# Design review: an antibody Fv against a Hyphomicrobiales DNA-binding protein

The starting design is an antibody Fv that sits across a largely helical face of a DNA-binding protein from Hyphomicrobiales.

Target sequence, possibly one domain of the protein: MSETQKLLREIEEFVRVSPMSETTFGRKAVNDGKLVPRLRAGGSVTLEKAADIRRFIAANAATVAGHSPAVSANRDAEITGGAA

Starting design: VH: EVQLLESGGGLVQPGGSLRLSCAVSGIDIEFAFINWVRQAPGKGLEWIGIIIVLDVTVYATWAKGRFTISRDNSKNTVYLQMNSLRAEDTAVYYCARAPGEERKGRGLFLWGQGTLVTVSS VL: DIQMTQSPSSVSASVGDRVTITCQSSPSIFDSFLSWYQQKPGKAPKLLIYEASNLQSGVPSRFSGSGSGTDFTLTISSLQPEDFATYYCGGSSSDSFAFTFGGGTKVEIK

Predicted starting complex, target first:
Amino acid sequence: MSETQKLLREIEEFVRVSPMSETTFGRKAVNDGKLVPRLRAGGSVTLEKAADIRRFIAANAATVAGHSPAVSANRDAEITGGAA
Amino acid sequence: EVQLLESGGGLVQPGGSLRLSCAVSGIDIEFAFINWVRQAPGKGLEWIGIIIVLDVTVYATWAKGRFTISRDNSKNTVYLQMNSLRAEDTAVYYCARAPGEERKGRGLFLWGQGTLVTVSS
Amino acid sequence: DIQMTQSPSSVSASVGDRVTITCQSSPSIFDSFLSWYQQKPGKAPKLLIYEASNLQSGVPSRFSGSGSGTDFTLTISSLQPEDFATYYCGGSSSDSFAFTFGGGTKVEIK
């Protein structure tokens, strides 16, 4: 598997479960809304852009996880907050 | 055919540690999304976390800090490291695949059989 | 993490009955992130419905899912003997990969 094919696969798997469209992914990651179709058509990116894309994937998953409301703890807090 | 098999469960004392394994066959785990879910005896399902591409992990807030998900691509195996175990961590632990190659939202469509962890003195 | 409030906690029903189980999310979620599961004692859960309303392969057509936003429903149109089990909803918020199960609904023989 080429490095470009590996990168495309990483993007596709991330987007598959993301609320983000392929167009939005490309625009936000590297300011290129046509990134994903271009990679599918056999295009490439520089090593620097590939690193930027991978960093964007990591940041978007990790940042969201760090800000997600706690379900169990917030459920208890919600109950006590309702009593207040 | 894709299969998930959990192992590594057993008896551990409170405060102890245990590492569970989820051996995956039929797909390459480098690009797979593997969840850990637990179920205490007689209780409901509780999601622990997921590992996705680039070894990025997401955890339920209650699990963050005590539980760590990792993988070894060369062994096609995902791990759940559990530290500072307590009696309430007694449960059957499952690994589950989702999402899959088909676009099926975030449904956990493939499950292992589970491995029992008992935390007791 | 989101809240998934499932009701009822149990239901007693006869073969042939229509059974309705609800899940309420807080906050609202995308329909594509809501799923339903069946679990029998001693077994792993089994996916029934994905994306709120789509039947998983091999699941009988008497099962259906509906709803959107905050309110989701699983319906068994004519309960069969093999449907006595515990049912769970599960969902993810739009802002996280975090997943949350509902508390479960045990469907028992009346």

All structures, and the binding effects judged from them, are computed rather than measured. Numbering is sequential along each chain, and binder residues are marked heavy or light.

Heavy F31 lies against target M1, K6, R9 and E10. Beside it, heavy E30 forms a salt bridge with target K6 but sits near the like-charged E10. Heavy F33 covers target E13 and V17, while CDR-H2 reaches target E10, R54, I57 and A58. CDR-H3 hydrogen-bonds to target R16 and V17. Light F30 and light F33 meet target P19, and light F97 rests on target F14 and V17.

Each mutant is built on, and compared with, the best design so far, called the template.

## Mutant 1: heavy F31Y + light S96Y

The heavy F31Y + light S96Y change is predicted to hurt binding severely. No reliable pose emerges, so only the old contacts offer clues. A hydroxyl on heavy F31 may fit poorly among target M1, K6, R9 and E10. Light S96 only grazes target V64, and a tyrosine there could be too bulky. Either could be responsible.

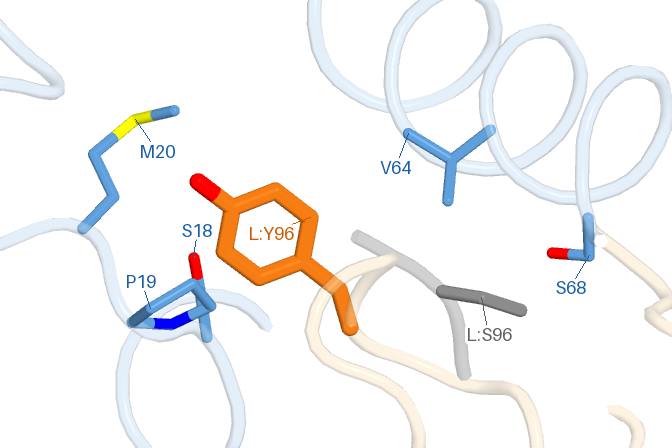
Light S96Y overlaid on the template's pose, with the old side chain gray, the new one orange, and target S18, P19, M20, V64 and S68 blue. The close-ups each come from a single predicted structure, whose polar contacts are dashed; the text goes by what most predictions agree on, which may be fewer bonds.

## Mutant 2: heavy F31L + heavy V58T

Heavy F31L + heavy V58T is flagged in the prediction as probably far looser than the template. The complex cannot be placed with confidence. Leucine lacks the flat ring that heavy F31 lays along the target's first helix, and threonine adds polarity where heavy V58 brushes target A61. The broader contact makes heavy F31 the likelier cause, though it is not isolated.

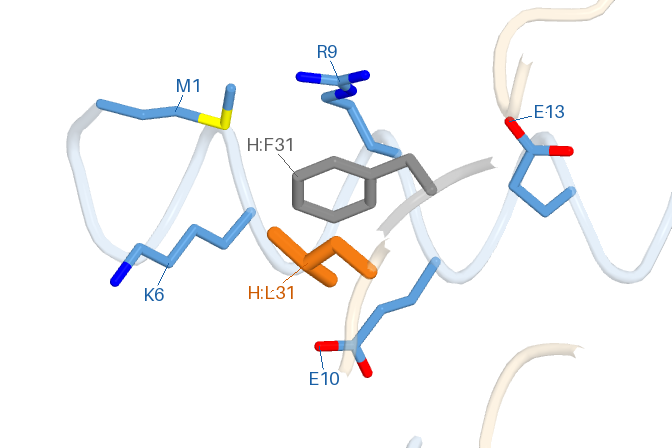
Heavy F31L with target M1, K6, R9, E10 and E13.

## Mutant 3: heavy V56I + light D95S

Heavy V56I + light D95S renders the binder more potent in predicted binding. The pose shifts, and heavy I56, one carbon larger than valine, reaches target I57 as well as A58. Light S95 sheds a charge and a marginal contact with target V64. Better hydrophobic packing is a plausible reason, although the two effects cannot be separated. Both substitutions enter the template.

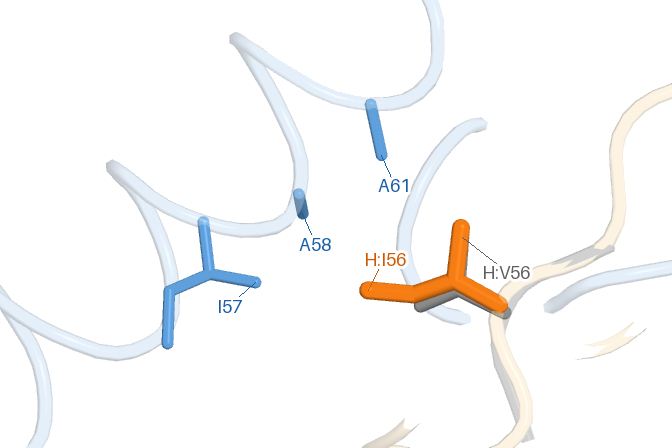
Heavy V56I with target I57, A58 and A61, the old binder overlaid on the new pose.

## Mutant 4: heavy A32I + heavy F33L

The heavy A32I + heavy F33L change hurts modelled binding. Heavy L33 keeps target V17 but loses E13, and heavy position 32 has no lasting target contact before or after. As the pose moves, heavy V53 leaves target E10 and heavy R103 stops packing against target R16. The bulkier isoleucine might disturb CDR-H1 from within. The template is unchanged.

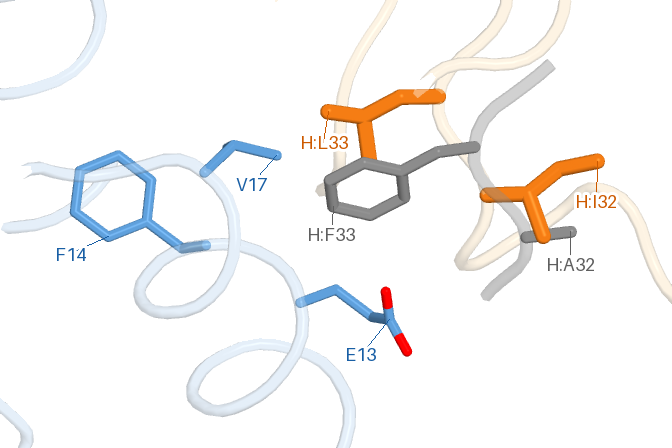
Heavy A32I + heavy F33L with target E13, F14 and V17.

## Mutant 5: heavy L54V + heavy E101Q + light F30M

This mutant is expected to bind far more loosely than the template. It yields no dependable pose after three contacts are altered at once: heavy L54 against target E10, R54 and I57, the heavy E101 backbone hydrogen bond to target R16, and light F30 against target P19. Shorter reach, lost charge or a missing ring could each contribute.

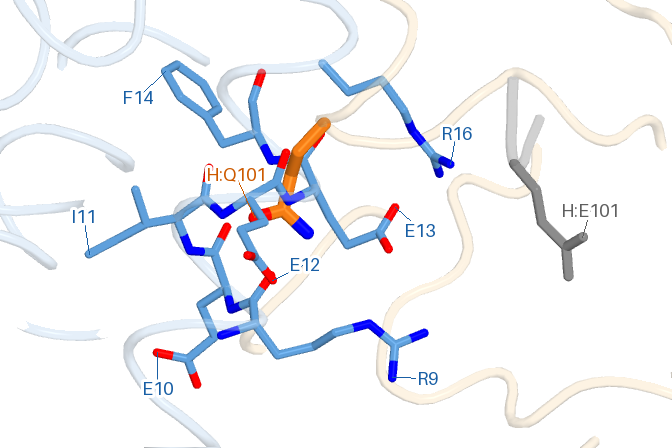
Heavy E101Q overlaid on the template's pose, with target R9 through F14 and R16.

## Mutant 6: light F33Y

Light F33Y leaves the binder far less potent in computed binding. The original phenylalanine lies against target P19, and one added hydroxyl is enough to leave the pose uncertain. Aromatic rings pair well with proline, but this site may lack room for the oxygen or a partner for its hydrogen bond.

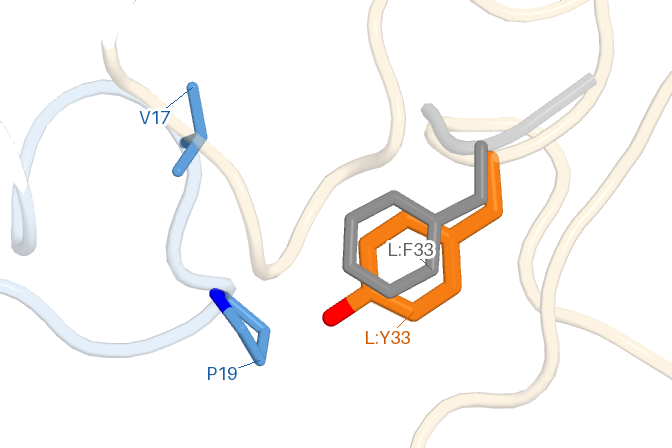
Light F33Y overlaid on the template's pose, with target V17 and P19.

## Mutant 7: heavy V53S + heavy R103N + light F97Y

This change is predicted to hurt binding greatly, and it gives no trustworthy pose. In the template, heavy V53 touches target E10, heavy R103 lies along target R16 and bonds to its backbone, and light F97 sits among target F14, V17 and A61. Two shortened side chains and a hydroxyl in a nonpolar patch are all possible costs.

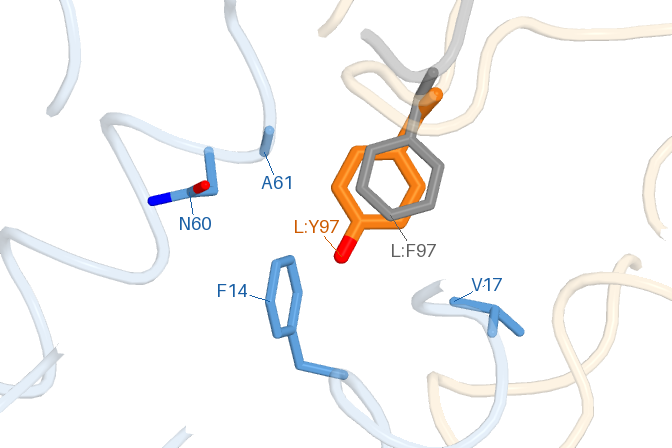
Light F97Y overlaid on the template's pose, with target F14, V17, N60 and A61.

## Mutant 8: heavy G105L

The prediction flags heavy G105L as probably looser than the template. Glycine just brushes target V17, whereas leucine finds no stable contact. The pose shifts, and light F30 and light F33 both lose target P19. CDR-H3 may need glycine's small size or backbone freedom to keep the light chain seated.

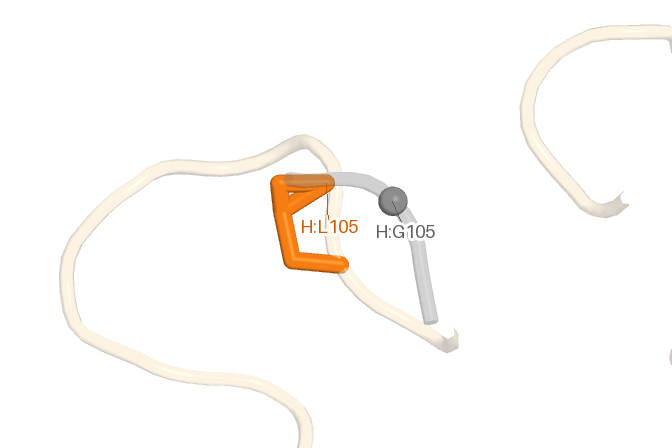
Heavy G105L, the old binder overlaid on the new pose, with no target residue near enough to draw.

## Mutant 9: heavy F31A + heavy R106E

Heavy F31A + heavy R106E renders the binder much less potent in modelled binding. No convincing pose remains. Alanine removes the ring spanning target M1, K6, R9 and E10. Glutamate reverses the charge of heavy R106 and cannot replace it as a hydrogen-bond donor to the target V17 backbone. Both losses may matter.

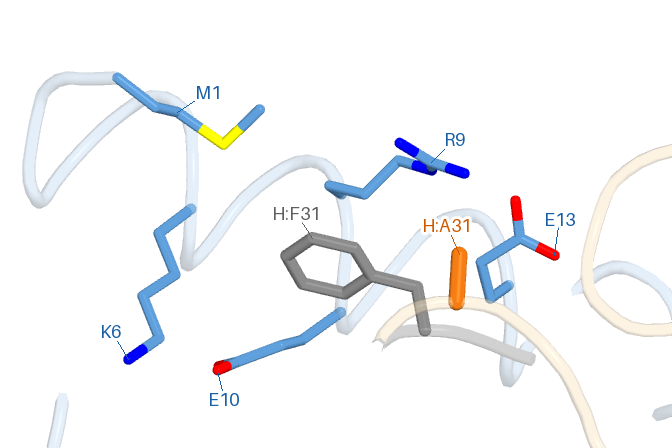
Heavy F31A overlaid on the template's pose, with target M1, K6, R9, E10 and E13.

## Mutant 10: heavy F33L + light F97L

The heavy F33L + light F97L change helps predicted binding, and both substitutions are carried forward. Heavy L33 keeps target V17 and gives up E13, while light L97 keeps target V17 and A61 and gives up F14. The pose shifts, and heavy R103 loses its packing against target R16.

These losses do not explain the gain, though smaller side chains might seat more easily around target V17. Because mutant 4 also contains heavy F33L, its effect there is probably outweighed or altered by the accompanying substitution.

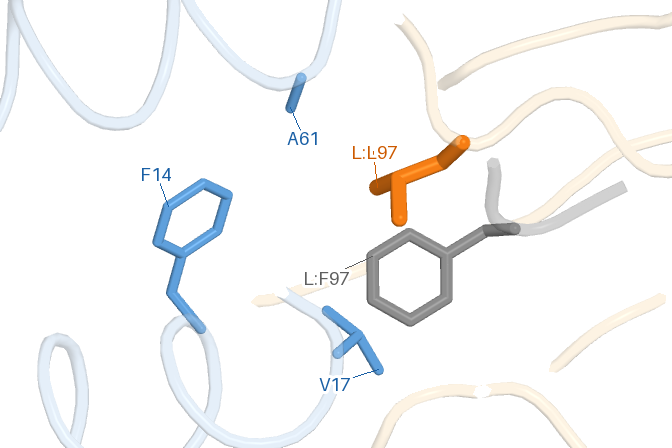
Light F97L with target F14, V17 and A61.

## Mutant 11: heavy K104R

Heavy K104R is expected to bind more tightly than the template, which it replaces. Lysine has no persistent target contact. In a shifted pose, arginine lies against target R16 and hydrogen-bonds to the backbone of target V15, S18 and M20.

Carbonyls are often left free where a helix ends, and arginine's planar guanidinium can donate to several at once. This probably outweighs the loss of the heavy E101 backbone bond to target R16.

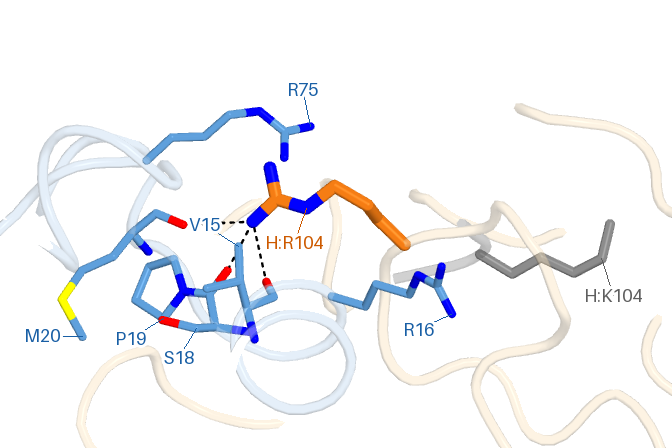
Heavy K104R with target V15, R16, S18, P19, M20 and R75, the old binder overlaid on the new pose.

## Mutant 12: heavy P99Q

Heavy P99Q makes the binder less potent in computed binding. Proline nestles against target R16 and V17, whereas glutamine holds no regular contact and the pose moves. The ring likely supplies both a compact nonpolar surface and a restraint on the shape of CDR-H3.

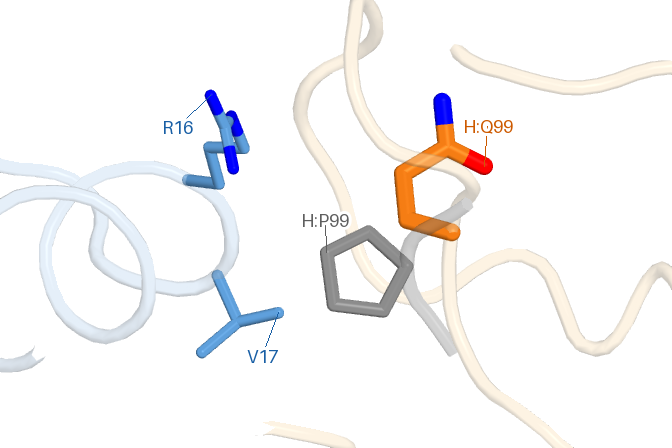
Heavy P99Q with target R16 and V17.

## Mutant 13: heavy E101S + light F30S

The heavy E101S + light F30S change is predicted to hurt binding. Heavy E101 only skims target R16, and its replacement gains backbone and side-chain hydrogen bonds to target E13. Light S30, however, loses the ring's contacts with target P19, N74 and R75.

In the altered pose, heavy I56 trades target I57 for F14 and A61, heavy L33 leaves target V17, heavy L54 leaves target R54, and heavy E30 nears the like-charged target E10. The new bonds apparently cannot offset the lost packing.

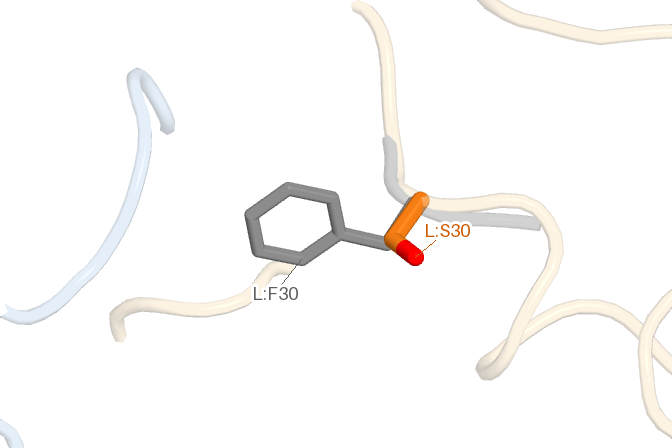
Light F30S, the old binder overlaid on the new pose, with no target residue within drawing range.

## Mutant 14: heavy I29V + heavy L54A + heavy F109E

This mutant is flagged in the prediction as probably tighter, and all three substitutions join the template. Heavy positions 29 and 109 have no sustained target contact before or after. Heavy A54 only grazes target E10 and R54, where leucine presses on both and on I57.

The gains lie elsewhere: heavy V58 now meets target A61 and A62, and light L97 forms a backbone-to-backbone hydrogen bond with target A61. Trimming heavy position 54 may let this edge settle closer, but the other substitutions could act indirectly.

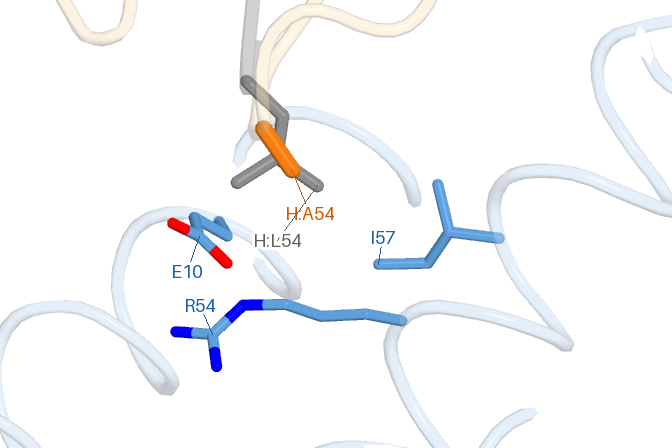
Heavy L54A with target E10, R54 and I57.

## Mutant 15: heavy E102H + heavy R106K

Heavy E102H + heavy R106K renders the binder far less potent in predicted binding. Heavy position 102 stays at the fringe of target R16. Heavy K106 still lies against target V17 but loses the hydrogen bond to its backbone, and heavy V58 loses target A62. Arginine's geometry seems to matter beyond its charge, although the histidine may also contribute.

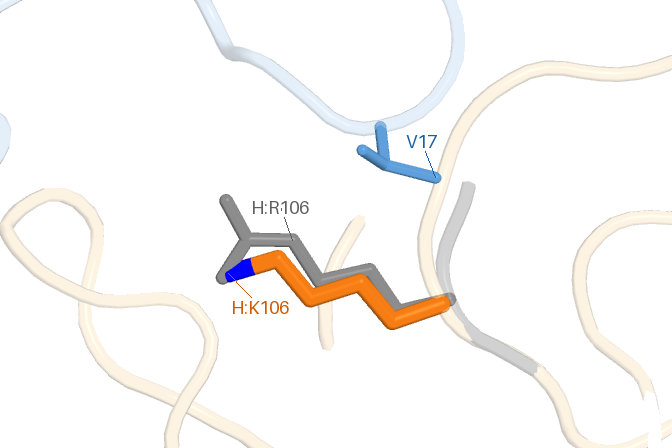
Heavy R106K with target V17, the old binder overlaid on the new pose.

## Mutant 16: heavy A54V + heavy R106N

The heavy A54V + heavy R106N change hurts modelled binding. Heavy V54 restores packing against target E10 and R54. The short heavy N106 loses both the hydrogen bond and the packing at target V17, and heavy P99 also leaves that residue. The losses around target V17 are the likelier cause, but valine is not tested alone.

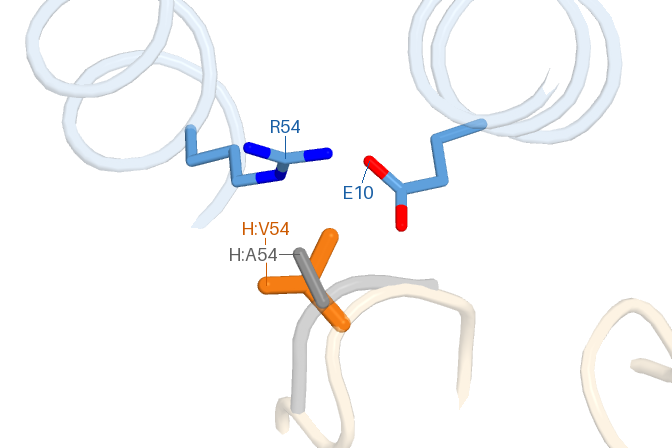
Heavy A54V with target E10 and R54.

## The final design

Mutant 14 is the best overall, with a confidently modelled interface and far better predicted binding than the start. It carries heavy I29V + F33L + L54A + V56I + K104R + F109E and light D95S + F97L.

Final design: VH: EVQLLESGGGLVQPGGSLRLSCAVSGIDVEFALINWVRQAPGKGLEWIGIIIVADITVYATWAKGRFTISRDNSKNTVYLQMNSLRAEDTAVYYCARAPGEERRGRGLELWGQGTLVTVSS VL: DIQMTQSPSSVSASVGDRVTITCQSSPSIFDSFLSWYQQKPGKAPKLLIYEASNLQSGVPSRFSGSGSGTDFTLTISSLQPEDFATYYCGGSSSSSLAFTFGGGTKVEIK

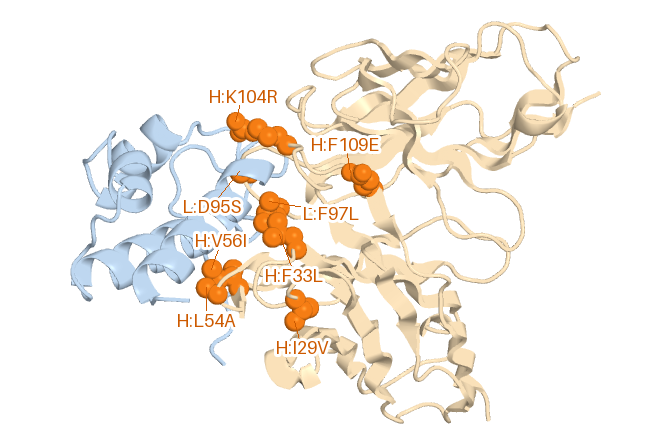
The final complex, with the target pale blue, the binder pale orange, and side chains that differ from the start as orange spheres.

## What this target wants from a binder

The predictions favor arginines that bond to the target backbone from V15 to M20, where the first helix ends. Heavy R104 is the one gain isolated by a single substitution, and every mutant replacing heavy R106 fares worse, though each carries another substitution. Heavy P99 and heavy G105 appear to keep this loop in a suitable shape.

Nonpolar packing is favored around those bonds: leucines at heavy 33 and light 97 against target V17, and phenylalanines at light 30 and light 33 against target P19. Heavy F31 covers the early part of the first helix, beside the salt bridge from heavy E30 to target K6. Heavy I56 and heavy V58 cover target I57, A58, A61 and A62, and alanine suffices at heavy 54 in the final combination.

The predictions argue most directly against tyrosine at light 33, leucine at heavy 105 and glutamine at heavy 99. On evidence from combined substitutions only, they also discourage replacing heavy F31, light F30 or heavy R106, even with chemically similar residues.